Interviewer: The target is a mobilization protein from Pseudomonadota, possibly just one domain of it: MATLEQQLAELEQKTARLKDKIKKQDTAEKVVIGGMMLAYARKNPNNAKRLLELMQTELREQDLKRVQRAVSELNLVVGNAELASIGNHQGGNYANT

The starting nanobody, numbered sequentially along its chain, is: QVQLQESGGGLVQAGGSLRLSCAASERIYSNGVMGWFRQGPGKEREFAAAIGIRVGLTYYADSVKGRFTISRDNDKNTVYLQMNSLKPDDTAVYYCAASRATSVSLIYRPRGYDYWGQGTQVTVSS

Designer: All structures and binding outcomes here are predictions from modelled interfaces, not measurements.

Interviewer: What does I53V+L57F+T102V do to the nanobody?

Designer: Predicted affinity decreases. In the starting design, binder I53 grazes target Q56, T102 rests against it, and L57 lies on target K49, L52 and E53. The variant has no reliable pose, so the responsible swap is unclear.

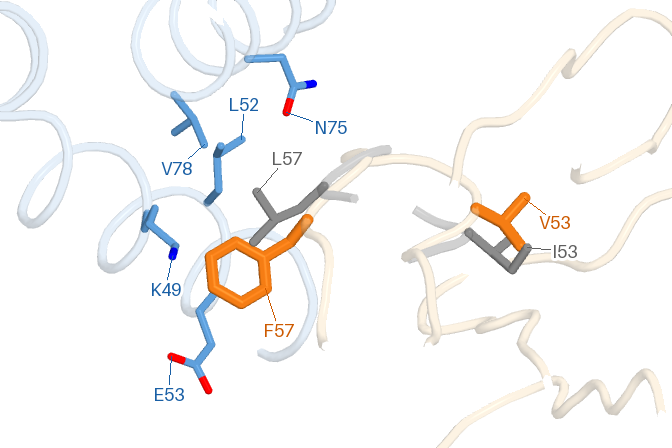
L57F and I53V near target K49, L52 and E53, with old side chains gray, new ones orange and target residues blue. Dashes in these pictures mark polar contacts in a single prediction; the discussion ignores those that don't recur across predictions.

Interviewer: And G32R+L57W+Y108W?

Designer: The modelled interaction gets weaker, again without a dependable pose. All three swaps add bulk, including at CDR1's G32, whose backbone hydrogen-bonds to target Q56. Crowding is plausible but unproven.

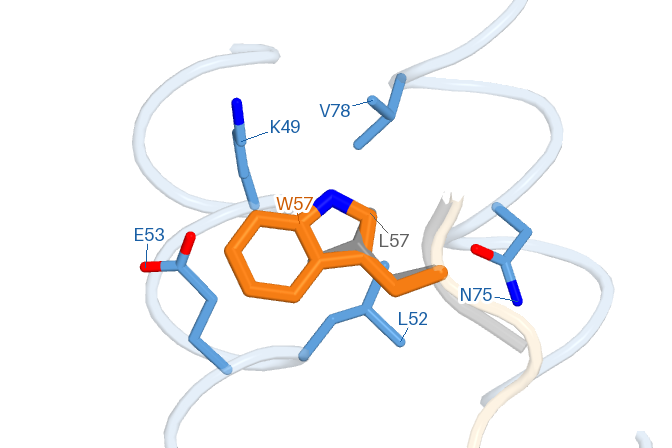
L57W laid onto the earlier pose, near target K49, L52 and E53.

Interviewer: What about R54L, in CDR2?

Designer: Predicted affinity increases. Arginine's hydrogen bonds to the target backbone at M55, Q56, T57 and L59 disappear. Leucine keeps the backbone bond to Q56 and the packing on Q56, L59 and L64, adding E61. The pose shifts, and binder R27 gains a salt bridge to target E61. A nonpolar side chain may suit those two target leucines. This becomes the parent sequence.

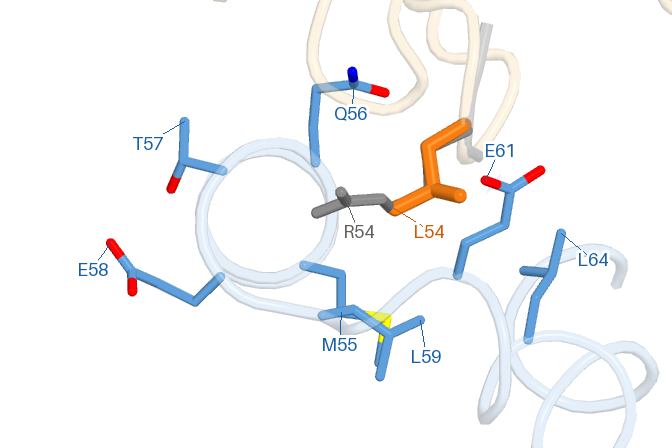
R54L among target Q56, L59, E61 and L64.

Interviewer: How does V55Q fare?

Designer: The modelled interaction gets much weaker, and no trustworthy pose emerges. The binder's valine nestles against target L52, M55, Q56 and V71, its backbone bonding to Q56 and N75. Glutamine is probably too long and polar for that largely greasy patch.

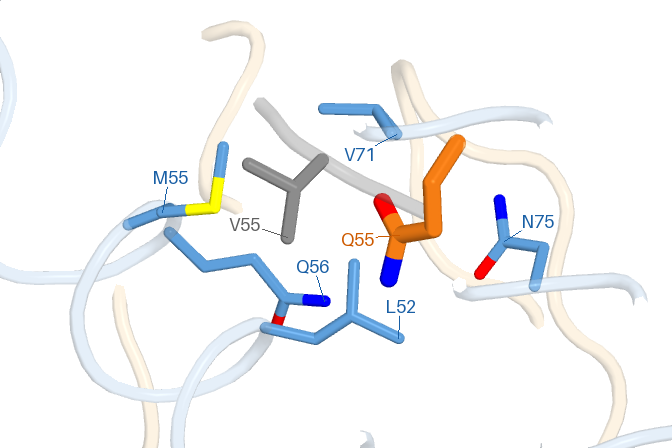
V55Q beside target L52, M55, Q56 and V71.

Interviewer: Take R27F+I53L+L54F.

Designer: Predicted affinity decreases sharply, leaving no reliable pose. Phenylalanine cannot replace binder R27's salt bridge to target E61, and a ring at 54 may fit poorly against target L59 and L64. Neither explanation is isolated.

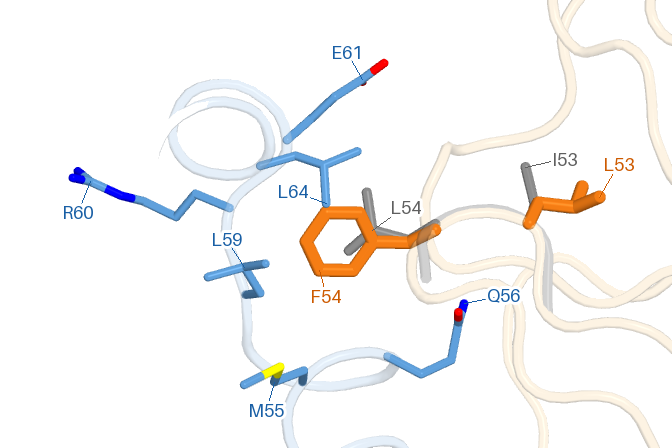
L54F and I53L laid onto the earlier pose, near target Q56, L59 and L64.

Interviewer: What happens with R27G+N31Y+G52Y?

Designer: There is a large decrease in predicted affinity, and placement is uncertain. The arginine that pairs with target E61 is gone, while big rings replace binder N31, which bonds to target Q56, and G52, which skims it. Any of these could contribute.

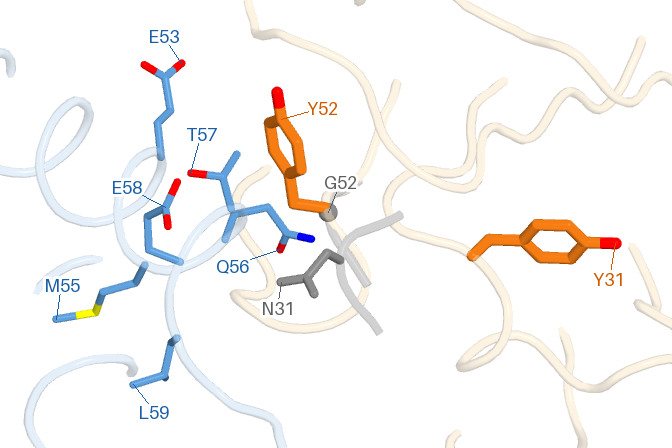
N31Y and G52Y laid onto the earlier pose, around target Q56 and T57.

Interviewer: And G56T+L57I?

Designer: The modelled interaction gets far weaker, with no credible pose. Binder G56 brushes target Q56 and N75, and L57 covers target K49, L52 and E53. Two side chains branching close to the backbone might strain CDR2.

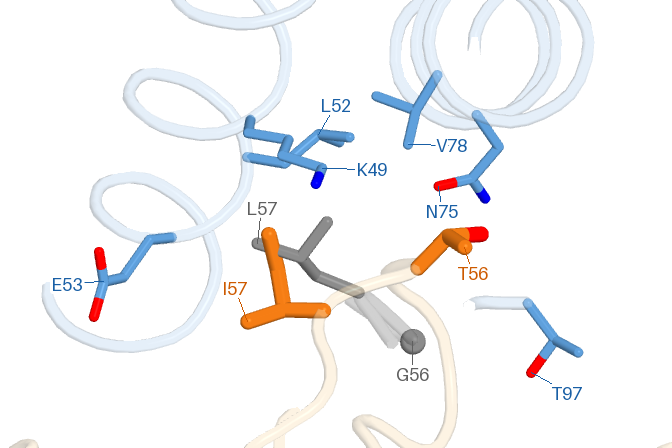
L57I and G56T near target L52, E53 and N75.

Interviewer: What comes of G52L+V104I+Y108R?

Designer: The modelled interaction gets stronger. Binder L52 now packs on target Q56, which glycine hardly reached. In CDR3, I104 keeps valine's contact with target E53, while R108 has no steady partner. Binder V55 loses target V71. The added packing may help, though credit is shared, and all three swaps enter the parent sequence.

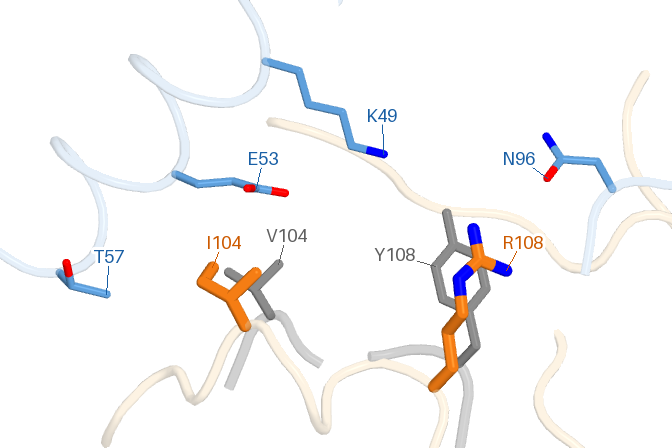
V104I and Y108R near target K49, E53 and T57.

Interviewer: What does I53T+L54R give?

Designer: Predicted affinity is about unchanged, so the parent sequence stays. Binder 53 remains marginal. R54 bonds to the backbone of target Q56 and L59 and forms a salt bridge with E61, but the pose shifts and binder N31 loses its bonds to Q56. Gains and losses seem to cancel, so leucine's earlier advantage may depend on context.

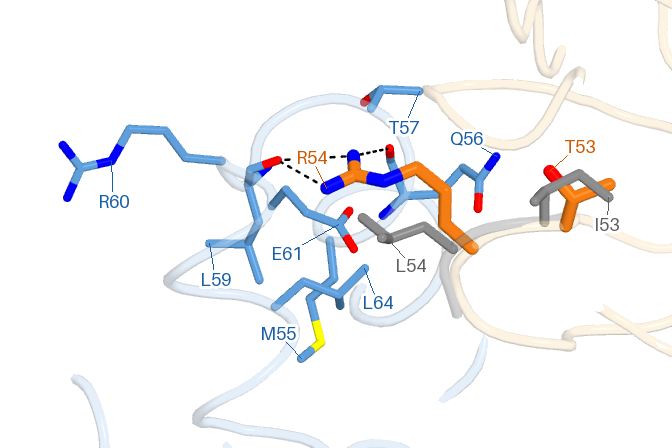
L54R and I53T near target Q56, L59 and E61.

Interviewer: How about N31K alone?

Designer: The modelled interaction holds about level. Lysine keeps its backbone bond to target Q56 but lacks asparagine's bonds to the Q56 and L59 backbone. In a shifted pose, binder L52 and T102 gain packing while S30 and L54 lose some. The swap is not kept.

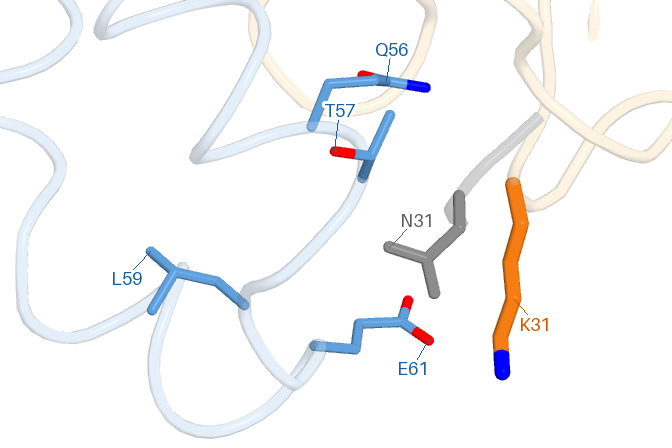
N31K beside target Q56, T57 and L59.

Interviewer: And T102S, in CDR3?

Designer: Predicted affinity barely moves, and threonine stays. Despite a pose shift, serine retains the hydrogen bond to target Q56, losing only the packing. Threonine's methyl group appears dispensable.

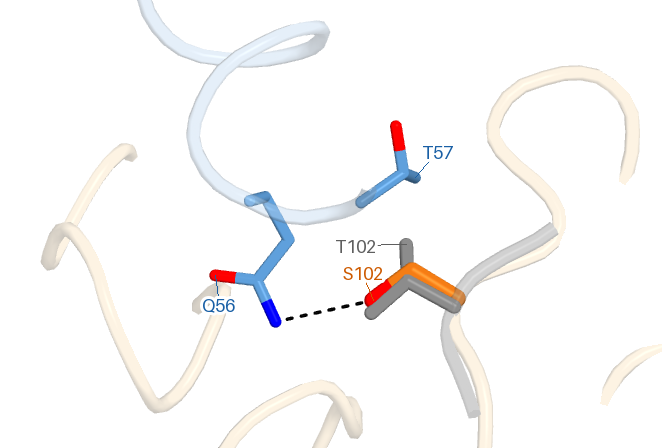
T102S beside target Q56 and T57.

Interviewer: What follows from S30Y+R108N?

Designer: Predicted affinity decreases steeply, and the pose cannot be trusted. Binder S30 sits against target E61, where tyrosine may be too large. R108 has no steady contact to lose, but its swap cannot be ruled out.

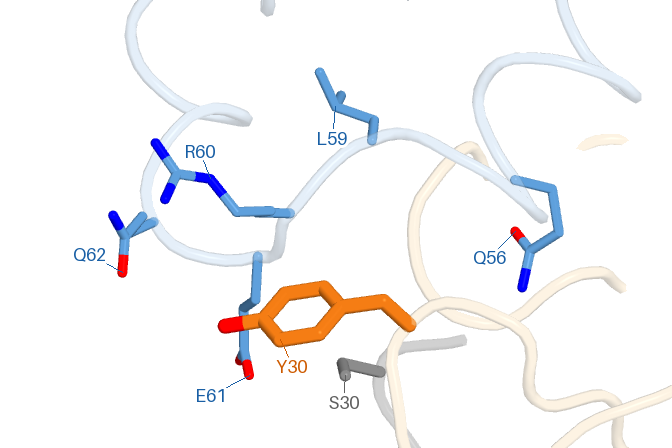
S30Y laid onto the earlier pose, near target L59, R60 and E61.

Interviewer: What about binder L52I?

Designer: The modelled interaction gets weaker. Both isomers pack on target Q56, but binder L54 loses its contact with target E61, even as S30 gains a hydrogen bond there. Isoleucine's branching may nudge the loop, though the contacts explain little.

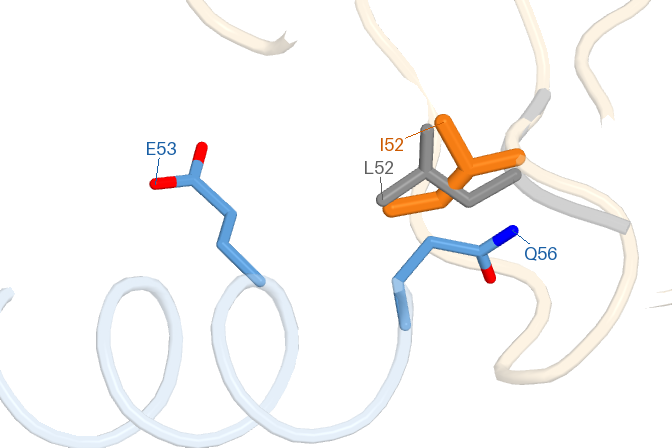
L52I beside target E53 and Q56.

Interviewer: How does Y59F do?

Designer: Predicted affinity decreases greatly. The binder's tyrosine packs on target K49 and hydrogen-bonds to E53, whereas phenylalanine only grazes E53. The pose shifts, and binder N31 and L54 each lose a contact. Since only a hydroxyl is removed, its bond to the glutamate probably anchors this side of the interface.

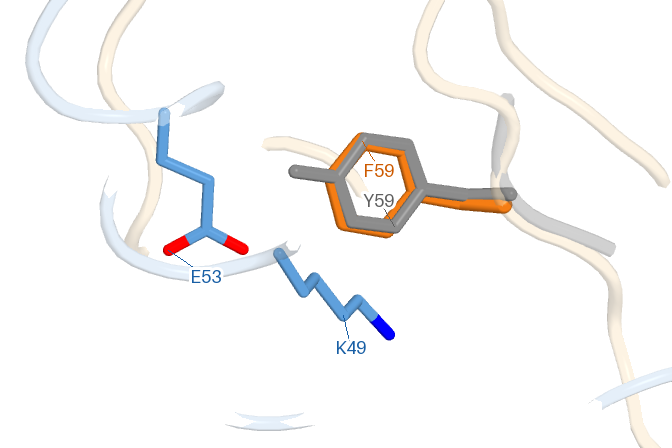
Y59F beside target K49 and E53.

Interviewer: And I53V+I104T?

Designer: Predicted affinity stays about the same, as the parent sequence does. Binder V53 still skims target Q56, and T104 packs on target E53 as isoleucine did, although binder N31 loses one hydrogen bond. Both positions seem to tolerate these smaller branched residues.

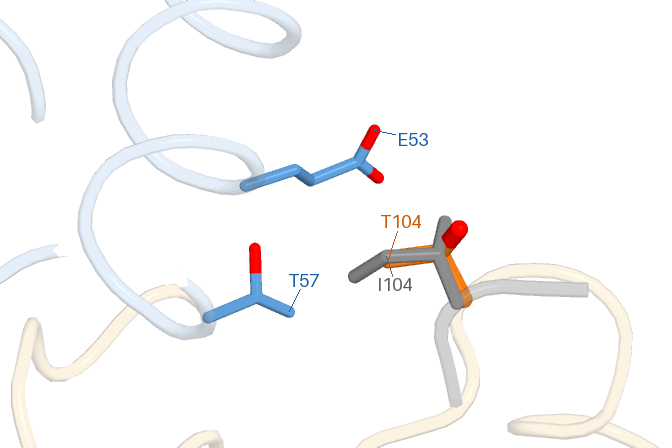
I104T near target E53 and T57.

Interviewer: What does Y29R+N31K do?

Designer: Predicted affinity increases, and both swaps join the parent sequence. Binder K31 keeps asparagine's bonds to target Q56 and L59, adding packing and a backbone partner at T57. Binder S30 gains a hydrogen bond to target E61. Position 29 has no steady contact before or after, yet N31K alone was neutral, so R29 may act indirectly, perhaps by reshaping CDR1.

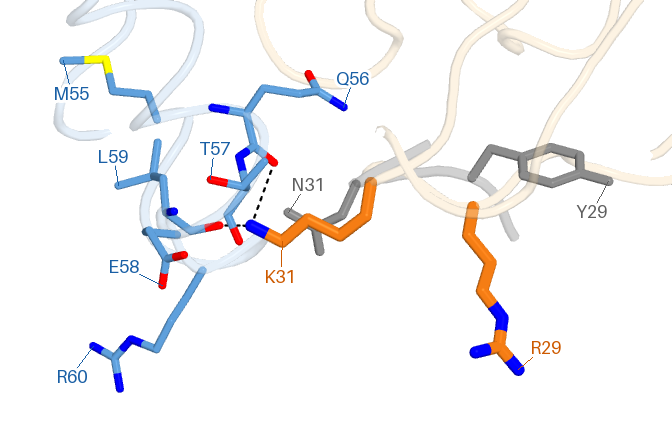
N31K and Y29R near target Q56, T57 and L59.

Interviewer: Take I53E+G56S+Y59L.

Designer: The modelled interaction gets much weaker. Binder 53 and 56 remain peripheral, while L59 packs on target K49 and E53 without tyrosine's hydrogen bond, echoing Y59F. The pose shifts, breaking binder R27's salt bridge and bringing binder K65 near the like-charged target K49. The other two swaps may share the blame.

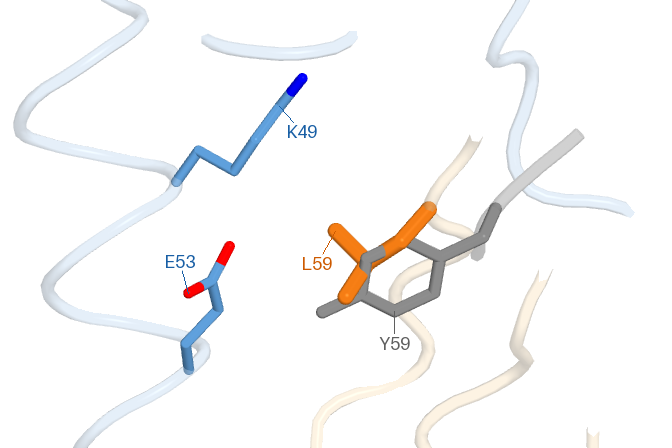
Y59L beside target K49 and E53.

Interviewer: And L54K+V55T+G56I?

Designer: Predicted affinity decreases markedly. Binder K54 bonds to the target backbone but stops packing on target L59 and E61. T55 keeps valine's contacts and adds a bond to target Q56, while I56 only brushes N75. CDR1 loses R27's salt bridge, S30's packing and one K31 bond, which may outweigh the new polar contacts.

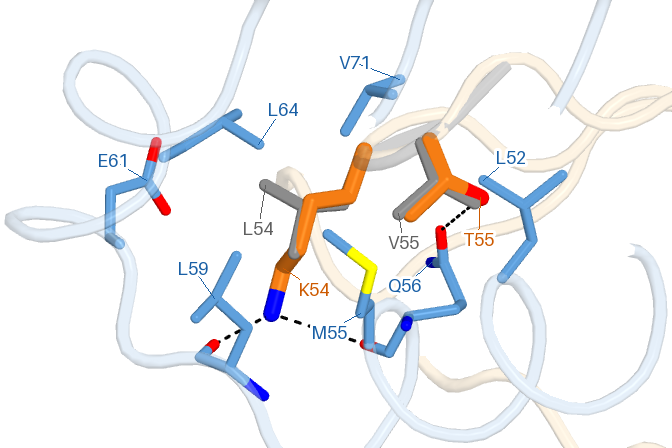
V55T and L54K near target M55, Q56, L59 and L64.

Interviewer: Which design is best overall?

Designer: The one carrying Y29R+N31K+G52L+R54L+V104I+Y108R. Its predicted affinity is far above the start's, with moderate confidence in the modelled interface.

Its sequence is: QVQLQESGGGLVQAGGSLRLSCAASERIRSKGVMGWFRQGPGKEREFAAAILILVGLTYYADSVKGRFTISRDNDKNTVYLQMNSLKPDDTAVYYCAASRATSISLIRRPRGYDYWGQGTQVTVSS

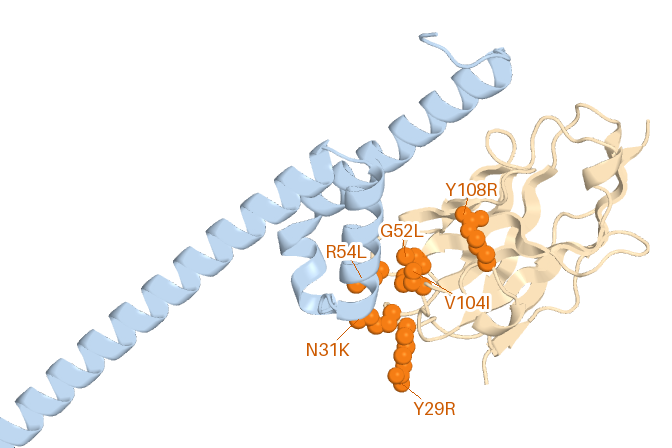
The final complex, target pale blue and binder pale orange, with changed side chains as orange spheres.

Interviewer: What does this target want from a binder?

Designer: The predictions favor surrounding target Q56, with backbone hydrogen bonds from binder 30, 31, 32, 54 and 55, leucine packing from 52, and a small hydroxyl side chain at 102. Nonpolar binder L54, V55 and L57 cover the patch around target L52, M55, L59 and L64, though arginine can serve at 54.

On the flanks, they favor binder Y59's hydroxyl for target E53, R27 and S30 for target E61, and K31 together with R29. Binder 53 and 104 tolerate modest changes.

They argue against removing the hydroxyl at binder 59, or placing glutamine at 55 or isoleucine at 52. New aromatic rings at 30, 54 and 57, replacing G56 and losing R27 also look risky, although those swaps appear only in combinations.